The starting design was a 78-residue helical minibinder, modelled with its first and third helices lying against Mini-ribonuclease 3 from Bacillales. Every structure and every verdict on binding here was predicted by computation, and none was measured.

Target sequence: MERVSKVIDPVISPVVPTDVPINMLSPVVLAYVGDAVFEIYIRQRLVAGFNRKPHELHRAATGYVSAAAQAKLLERWVPLLSEEEADIVRRGRNTKSGQPPKNADPADYRHATALECLVGHLYYHGQKERLEQLMDLAFVTNKQD

Starting binder sequence: SPMLSRKTFLAVMRQFLKRVKREHPGYARKADEILRFVEANPDYREMNEEFLEFLFSGDANPKAFVDAFYDRFVKAAQ

Modelled complex:
Amino acid sequence: MERVSKVIDPVISPVVPTDVPINMLSPVVLAYVGDAVFEIYIRQRLVAGFNRKPHELHRAATGYVSAAAQAKLLERWVPLLSEEEADIVRRGRNTKSGQPPKNADPADYRHATALECLVGHLYYHGQKERLEQLMDLAFVTNKQD
Amino acid sequence: SPMLSRKTFLAVMRQFLKRVKREHPGYARKADEILRFVEANPDYREMNEEFLEFLFSGDANPKAFVDAFYDRFVKAAQ
């Protein structure tokens, strides 16, 4: 099988539990993994764009990984989601994953968790191209931003 | 970059129009015409910007967007 040569694979293949079906992973577990997957996508794209110094890369990354930034990104995704993807987001938003950080708006935290839940889902199901399509929206602005 | 690459723009527009057709079957022809036009037109900057404005707006009315997009780009090119 020929690999799609134009698609950069920024994330390693998932290590799937041997005795739990992927579709039985809870929203909390999906968000746990999705947090890391989201961040590695962001970091790799920042490095690939321009050769920045490490402290500049760290500063740039914080603007993408905050709960507020993720909540806004999820809003951009919503009209693009399939029924299955929308259901995953809804379940992630409704889950109790712990206390939000004191600095985070609780609604932003729930939306960020929902986004991370979808990212984890796409990662575990090997939907790399779909994930990259959605992640591209993190790096564009409309002219009003 | 202030806009999506052509590859990503086509992919996300396809998924958006697929959802529009499923949720609003009366828009199927208009959605298909939009997709054909976008795929055939190499100069997609204004279409990309219009779509991003919709995605960023927070007031997501897909039927109104499809009508406006069709009139601005597809109908105007006829």

At the centre of the interface, binder V12, F16, F51, F54 and L55 gathered around the target's P79 and L80. Binder L4, L52 and F56 covered a second nonpolar patch around target V140. Polar contacts lay along helix 1, where binder T8 hydrogen-bonded to target D136, binder R19 to the backbone of target V78, and binder R22 formed a salt bridge with target E83. This design was the first template, meaning the best design so far, from which each mutant was made and against which it was judged. All mutations were in the binder.

What E53D and L55F together did to predicted binding was reduce it sharply. In helix 3, L55 had rested against target P79 and L80, while E53 only grazed target N142 and K143. The mutant could not be placed reliably on the target. A rigid ring crowding the central patch was a plausible cause, though the two mutations were not separated.

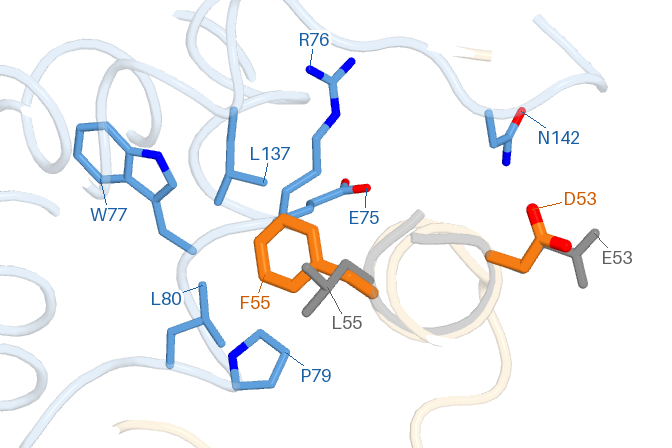
L55F and E53D overlaid on the template's pose near target P79, L80 and N142, with old side chains gray, new ones orange and target residues blue. Here and below, any dashes link polar atoms that lie close in one sampled model; the text counts only contacts that most of the models share.

The thing to know about A11S with F16W was that it greatly weakened the modelled interaction. In helix 1, A11 had sat against target Q133 and F16 against target P79, and the mutant had no dependable binding position. Serine adds a hydroxyl that needs a partner and tryptophan needs more room than phenylalanine, so either could have spoiled a close fit.

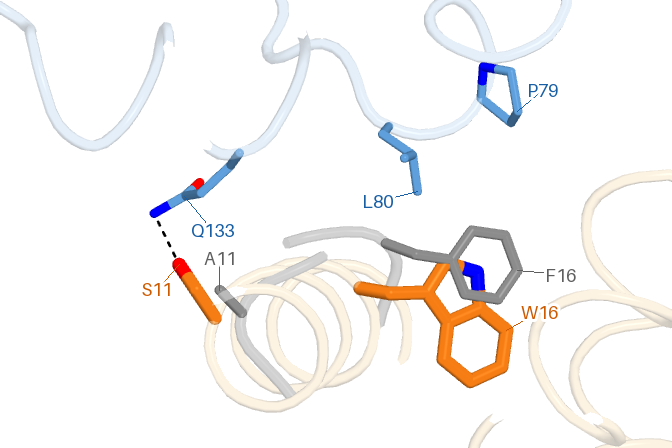
A11S and F16W beside target P79, L80 and Q133.

With S1A and Q15Y, predicted engagement with the target remained steady. The alanine gave up the terminal serine's faint contact with target F139, V140 and T141. In helix 1, Q15 had skimmed target L80, S82 and R130, and the tyrosine settled against R130. These changes either mattered little or offset each other, and the template was kept.

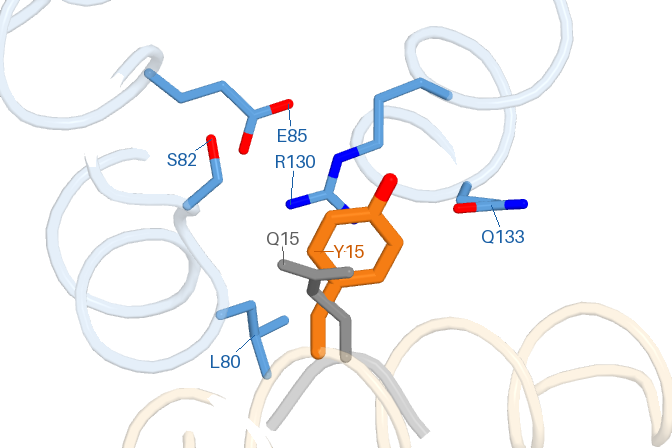
Q15Y among target L80, S82, R130 and Q133.

For S1V with K7Q, computed binding was also steady. The valine lay against target V140 and made backbone hydrogen bonds with target F139 and T141, while binder R19 gained contact with target P79. The glutamine in helix 1 brushed target E129, as the lysine had. The added contacts brought no evident benefit, perhaps because pinning down a flexible terminus has its own cost, and neither mutation was retained.

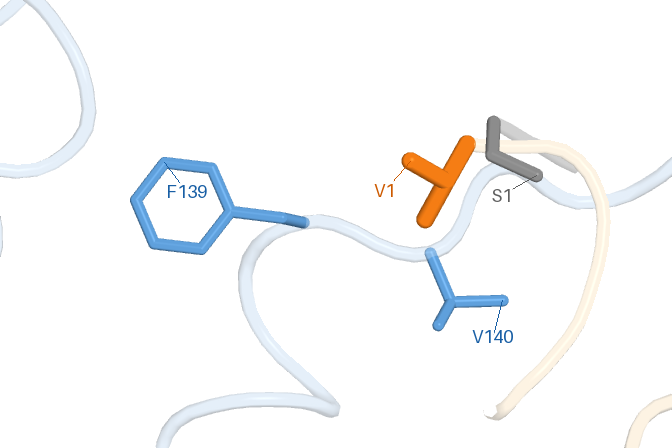
S1V next to target F139 and V140.

The effect of F56M was to cut predicted binding severely. From helix 3, F56 had spanned target R76, V140, T141 and N142, and with methionine there the binder found no convincing placement. Methionine is also nonpolar, so the loss suggested that this site depended on the breadth and rigidity of the ring.

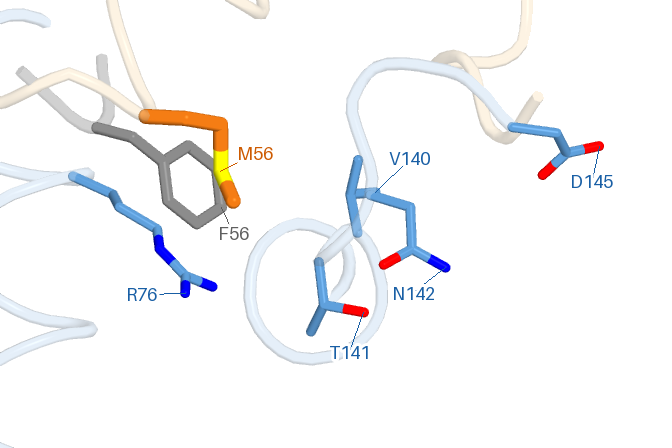
F56M with target R76, V140, T141 and N142.

The pairing of M3L with L55F greatly weakened the predicted interaction. M3, in the opening loop, had made only glancing contact with target V140, whereas L55 had lain on target P79 and L80. No trustworthy complex emerged. Since both mutants containing L55F had fared badly, it was the likelier cause, although it was never tested alone.

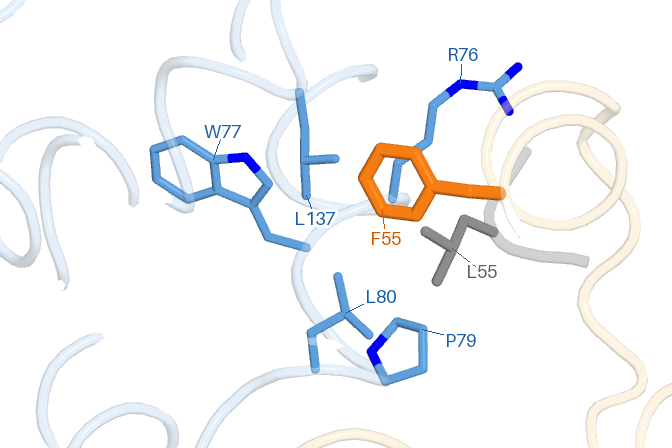
L55F facing target R76, P79, L80 and L137.

With K7L and T8L, modelled engagement faded drastically. In helix 1, K7 had been at the fringe of target E129, while T8 fitted against target Q133 and D136 and hydrogen-bonded to the latter. The mutant's position on the target was uncertain. Leucine is larger than threonine and cannot make that bond, which pointed toward T8L without clearing K7L.

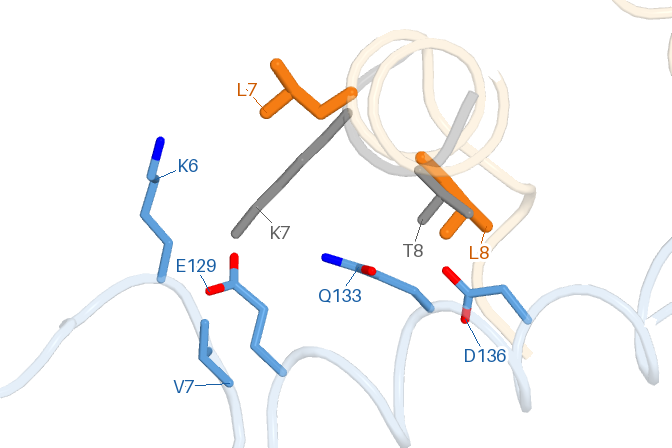
K7L and T8L overlaid on the template's pose near target E129, Q133 and D136.

For V12L, predicted binding was much higher. From helix 1, the valine had reached only target L80. The leucine kept that contact and extended to target Q133 and L137, bridging two helical stretches of the target. Its extra carbon probably filled nonpolar space that valine had left open, and leucine is also generally better suited to a helix. This mutant became the template.

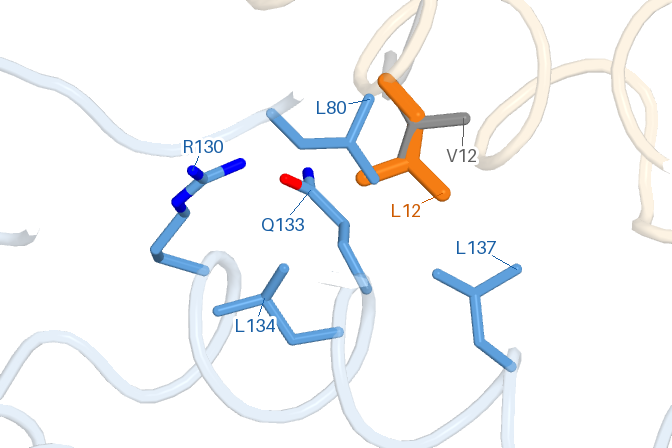
V12L among target L80, Q133, L134 and L137.

What T8R did to the new template's predicted binding was reduce it steeply. Arginine might seem a natural partner for target D136, but the threonine's hydrogen bond to that residue and its fit against target Q133 gave way to a complex that could not be modelled reliably. The space was probably too tight for a long side chain, whatever its charge.

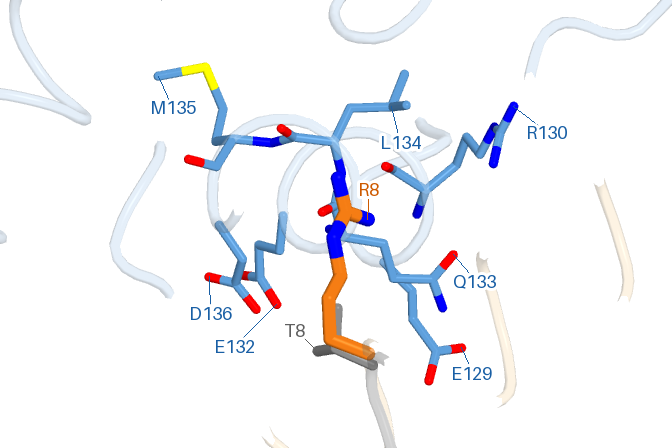
T8R overlaid on the template's pose beside target E132, Q133 and D136.

L12F combined with F56L weakened the modelled interaction. The ring at binder position 12 kept target L80, Q133 and L137 and added L134, while leucine at position 56 kept target R76, V140 and N142 but lost T141. Binder L4 also came away from target D136, L137 and V140. Adding bulk in one place and removing it in another may have shifted how the binder sat, and the V12L template stayed.

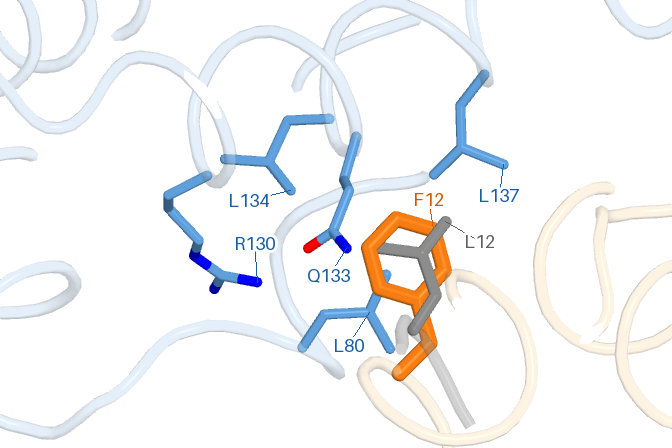
L12F among target L80, Q133, L134 and L137.

The L12Y mutant's predicted engagement fell away sharply. Where leucine had nestled among target L80, Q133 and L137, tyrosine left no well-defined binding arrangement. The site had favored leucine over valine and still allowed a defined complex with phenylalanine, so the likely trouble was tyrosine's further length and a hydroxyl pushed into largely nonpolar surroundings.

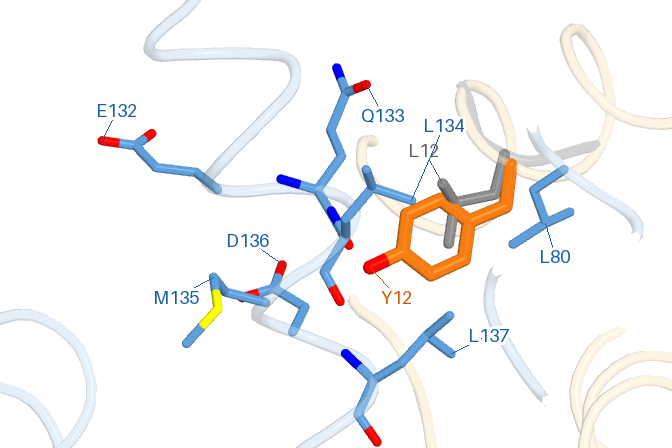
L12Y overlaid on the template's pose near target L80, Q133 and L137.

For A11R with K30L, computed binding was far lower. A11 had lain close against target Q133, while K30, in helix 2, had no lasting contact with the target. The mutant could not be positioned with any certainty. Arginine crowding an alanine-sized space was the simplest reading, but an effect of K30L on the binder's own fold could not be excluded.

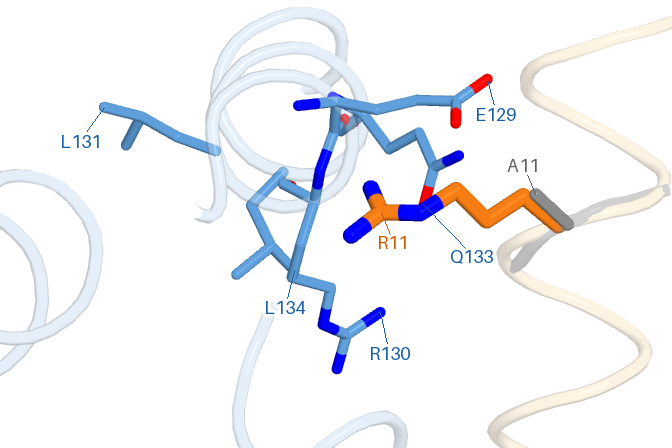
A11R overlaid on the template's pose beside target E129, R130 and Q133.

What E53S and A60K did to predicted binding was improve it. In the loop after helix 3, A60 had made no stable contact, but the lysine lay along target P79 and hydrogen-bonded to the backbone of target E75. Lysine suits such a spot because it has a nonpolar stem and a hydrogen-bonding tip. E53 had grazed target N142 and Q144, and the serine grazed only N142. The new contacts suggested A60K as the cause, though removing the glutamate's charge may also have helped. Both mutations joined V12L in the template.

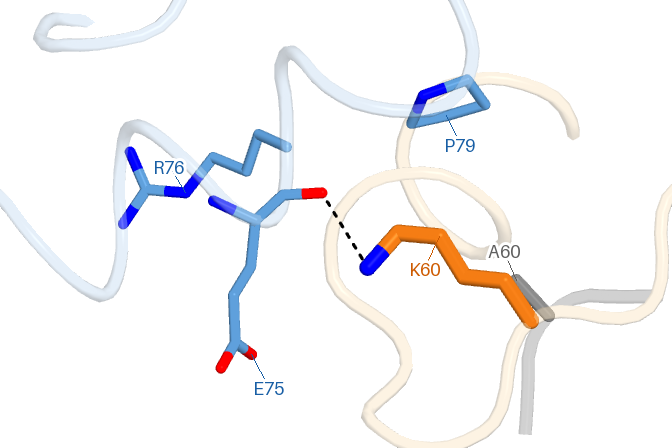
A60K alongside target E75, R76 and P79.

The thing to know about R19W was that it left the predicted interaction about as strong as before. This helix 1 position lost its hydrogen bond to the backbone of target V78 but stayed against target P79. Binder Q15 gained contact with target L80 and binder R22 bonded to the backbone of target L81, while binder L4 lost target D136. Gains and losses seemed to balance, and the arginine was kept.

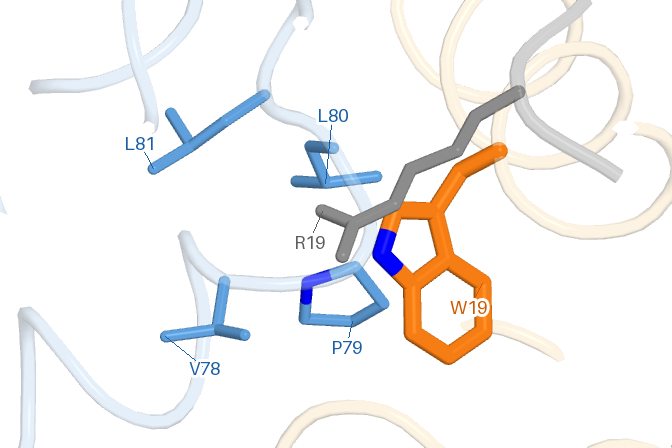
R19W beside target V78, P79, L80 and L81.

With F51Q and L52K, modelled engagement dropped steeply. These helix 3 residues had covered target L80 and V140 respectively, and their replacements yielded no credible complex. Putting polar side chains against both nonpolar patches probably removed much of the benefit of burying them, though the share of each mutation was unknown.

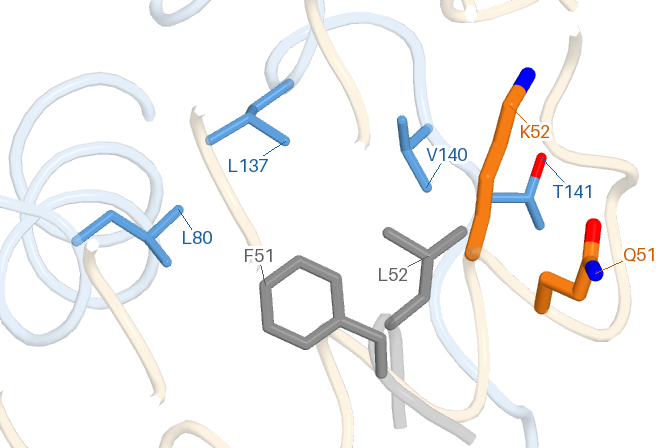
F51Q and L52K near target L80, L137, V140 and T141.

For P2F, expected binding was steady. In the opening loop, the proline had only skirted target F139 and V140, and the phenylalanine made firmer contact with V140. Binder L4, L52 and F56 already surrounded that residue, which may have left little to gain. The mutation was not carried forward.

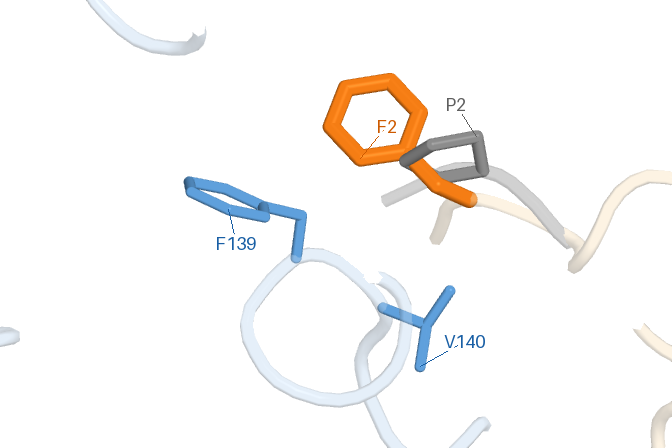
P2F next to target F139 and V140.

What F56L did on its own was reduce predicted binding by a wide margin. The leucine still met target R76, T141 and N142 but no longer V140, and binder L4 lost target D136. As with methionine, a nonaromatic side chain seemed unable to cover the whole site. The drop was larger than when F56L accompanied L12F, but the templates differed, so this did not establish that L12F had compensated.

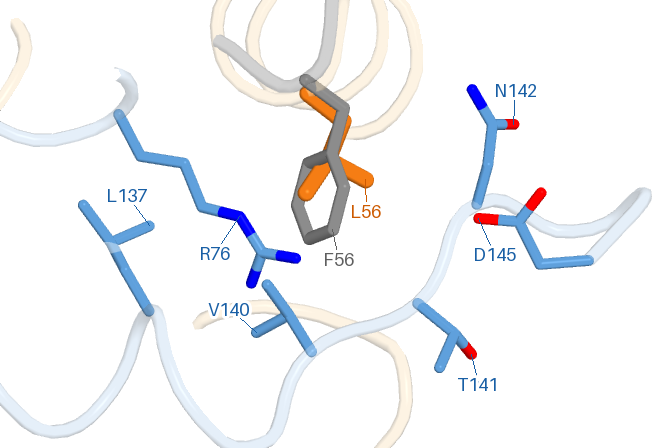
F56L with target R76, V140, T141 and N142.

T8Y severely weakened the computed interaction. The threonine had fitted against target Q133 and D136, and with tyrosine the binder had no reliable placement. Tyrosine retains a hydroxyl but holds it much farther from the backbone. Together with the leucine and arginine mutants, this suggested that binder position 8 had little room for anything larger than threonine.

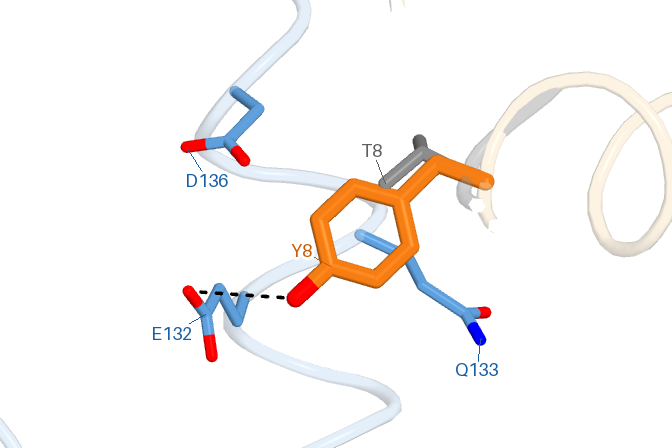
T8Y overlaid on the template's pose near target E132, Q133 and D136.

The V38I mutant's predicted engagement held steady. Neither valine nor isoleucine at this helix 2 position made sustained contact with the target. The binder apparently absorbed the conservative change, and the template was left as it was.

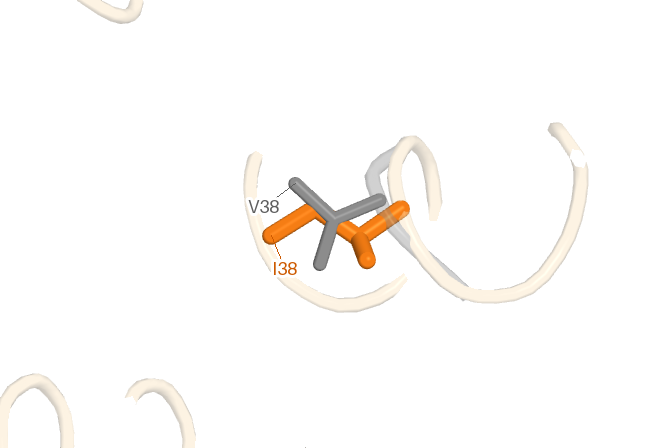
V38I in the binder, with no target residue near enough to be drawn.

The best design overall carried V12L, E53S and A60K. Its predicted binding was far better than that of the starting design, and its interface was modelled with confidence.

Final binder sequence: SPMLSRKTFLALMRQFLKRVKREHPGYARKADEILRFVEANPDYREMNEEFLSFLFSGDKNPKAFVDAFYDRFVKAAQ

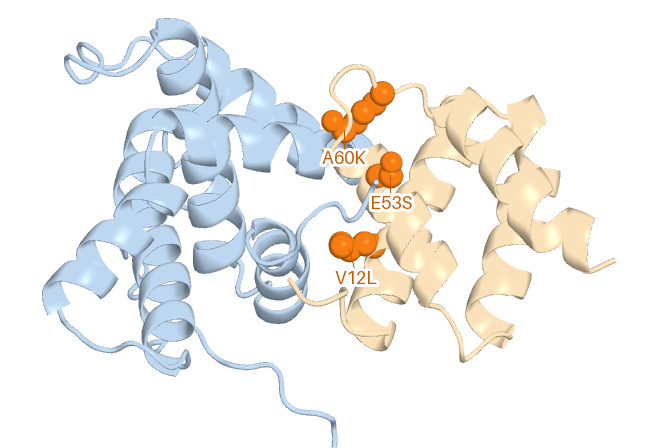
The whole final complex, with the target pale blue, the binder pale orange and the side chains from V12L, E53S and A60K as orange spheres.

The predictions favored a binder that covered the target's P79, L80, L137 and V140 with closely fitted nonpolar side chains. Leucine was the best residue tried at binder position 12, where valine appeared too short and tyrosine too long or too polar. Binder position 56 needed its phenylalanine, which neither methionine nor leucine could replace. Binder L4, F16, F51, L52, F54 and L55 completed the nonpolar face. Mutants that enlarged F16 or L55, or made F51 and L52 polar, all fared badly, though that evidence came only from paired mutations, and L4 and F54 were never varied.

Facing target Q133 and D136, the predictions favored small binder residues: a hydrogen-bonding threonine at position 8 and, less certainly, alanine at 11. At the rim, long basic side chains supplied polar contacts, with binder K7 and R22 pairing with target E129 and E83, and binder R19 and K60 reaching the backbone of target V78 and E75. Of these, R19 could be exchanged for tryptophan, and the benefit of K60 was seen only alongside S53. Extra contacts from the binder's N-terminus brought no clear predicted gain. The changes to avoid were added bulk where the helices already lay close, polar groups over the nonpolar patches, and loss of the ring at binder position 56.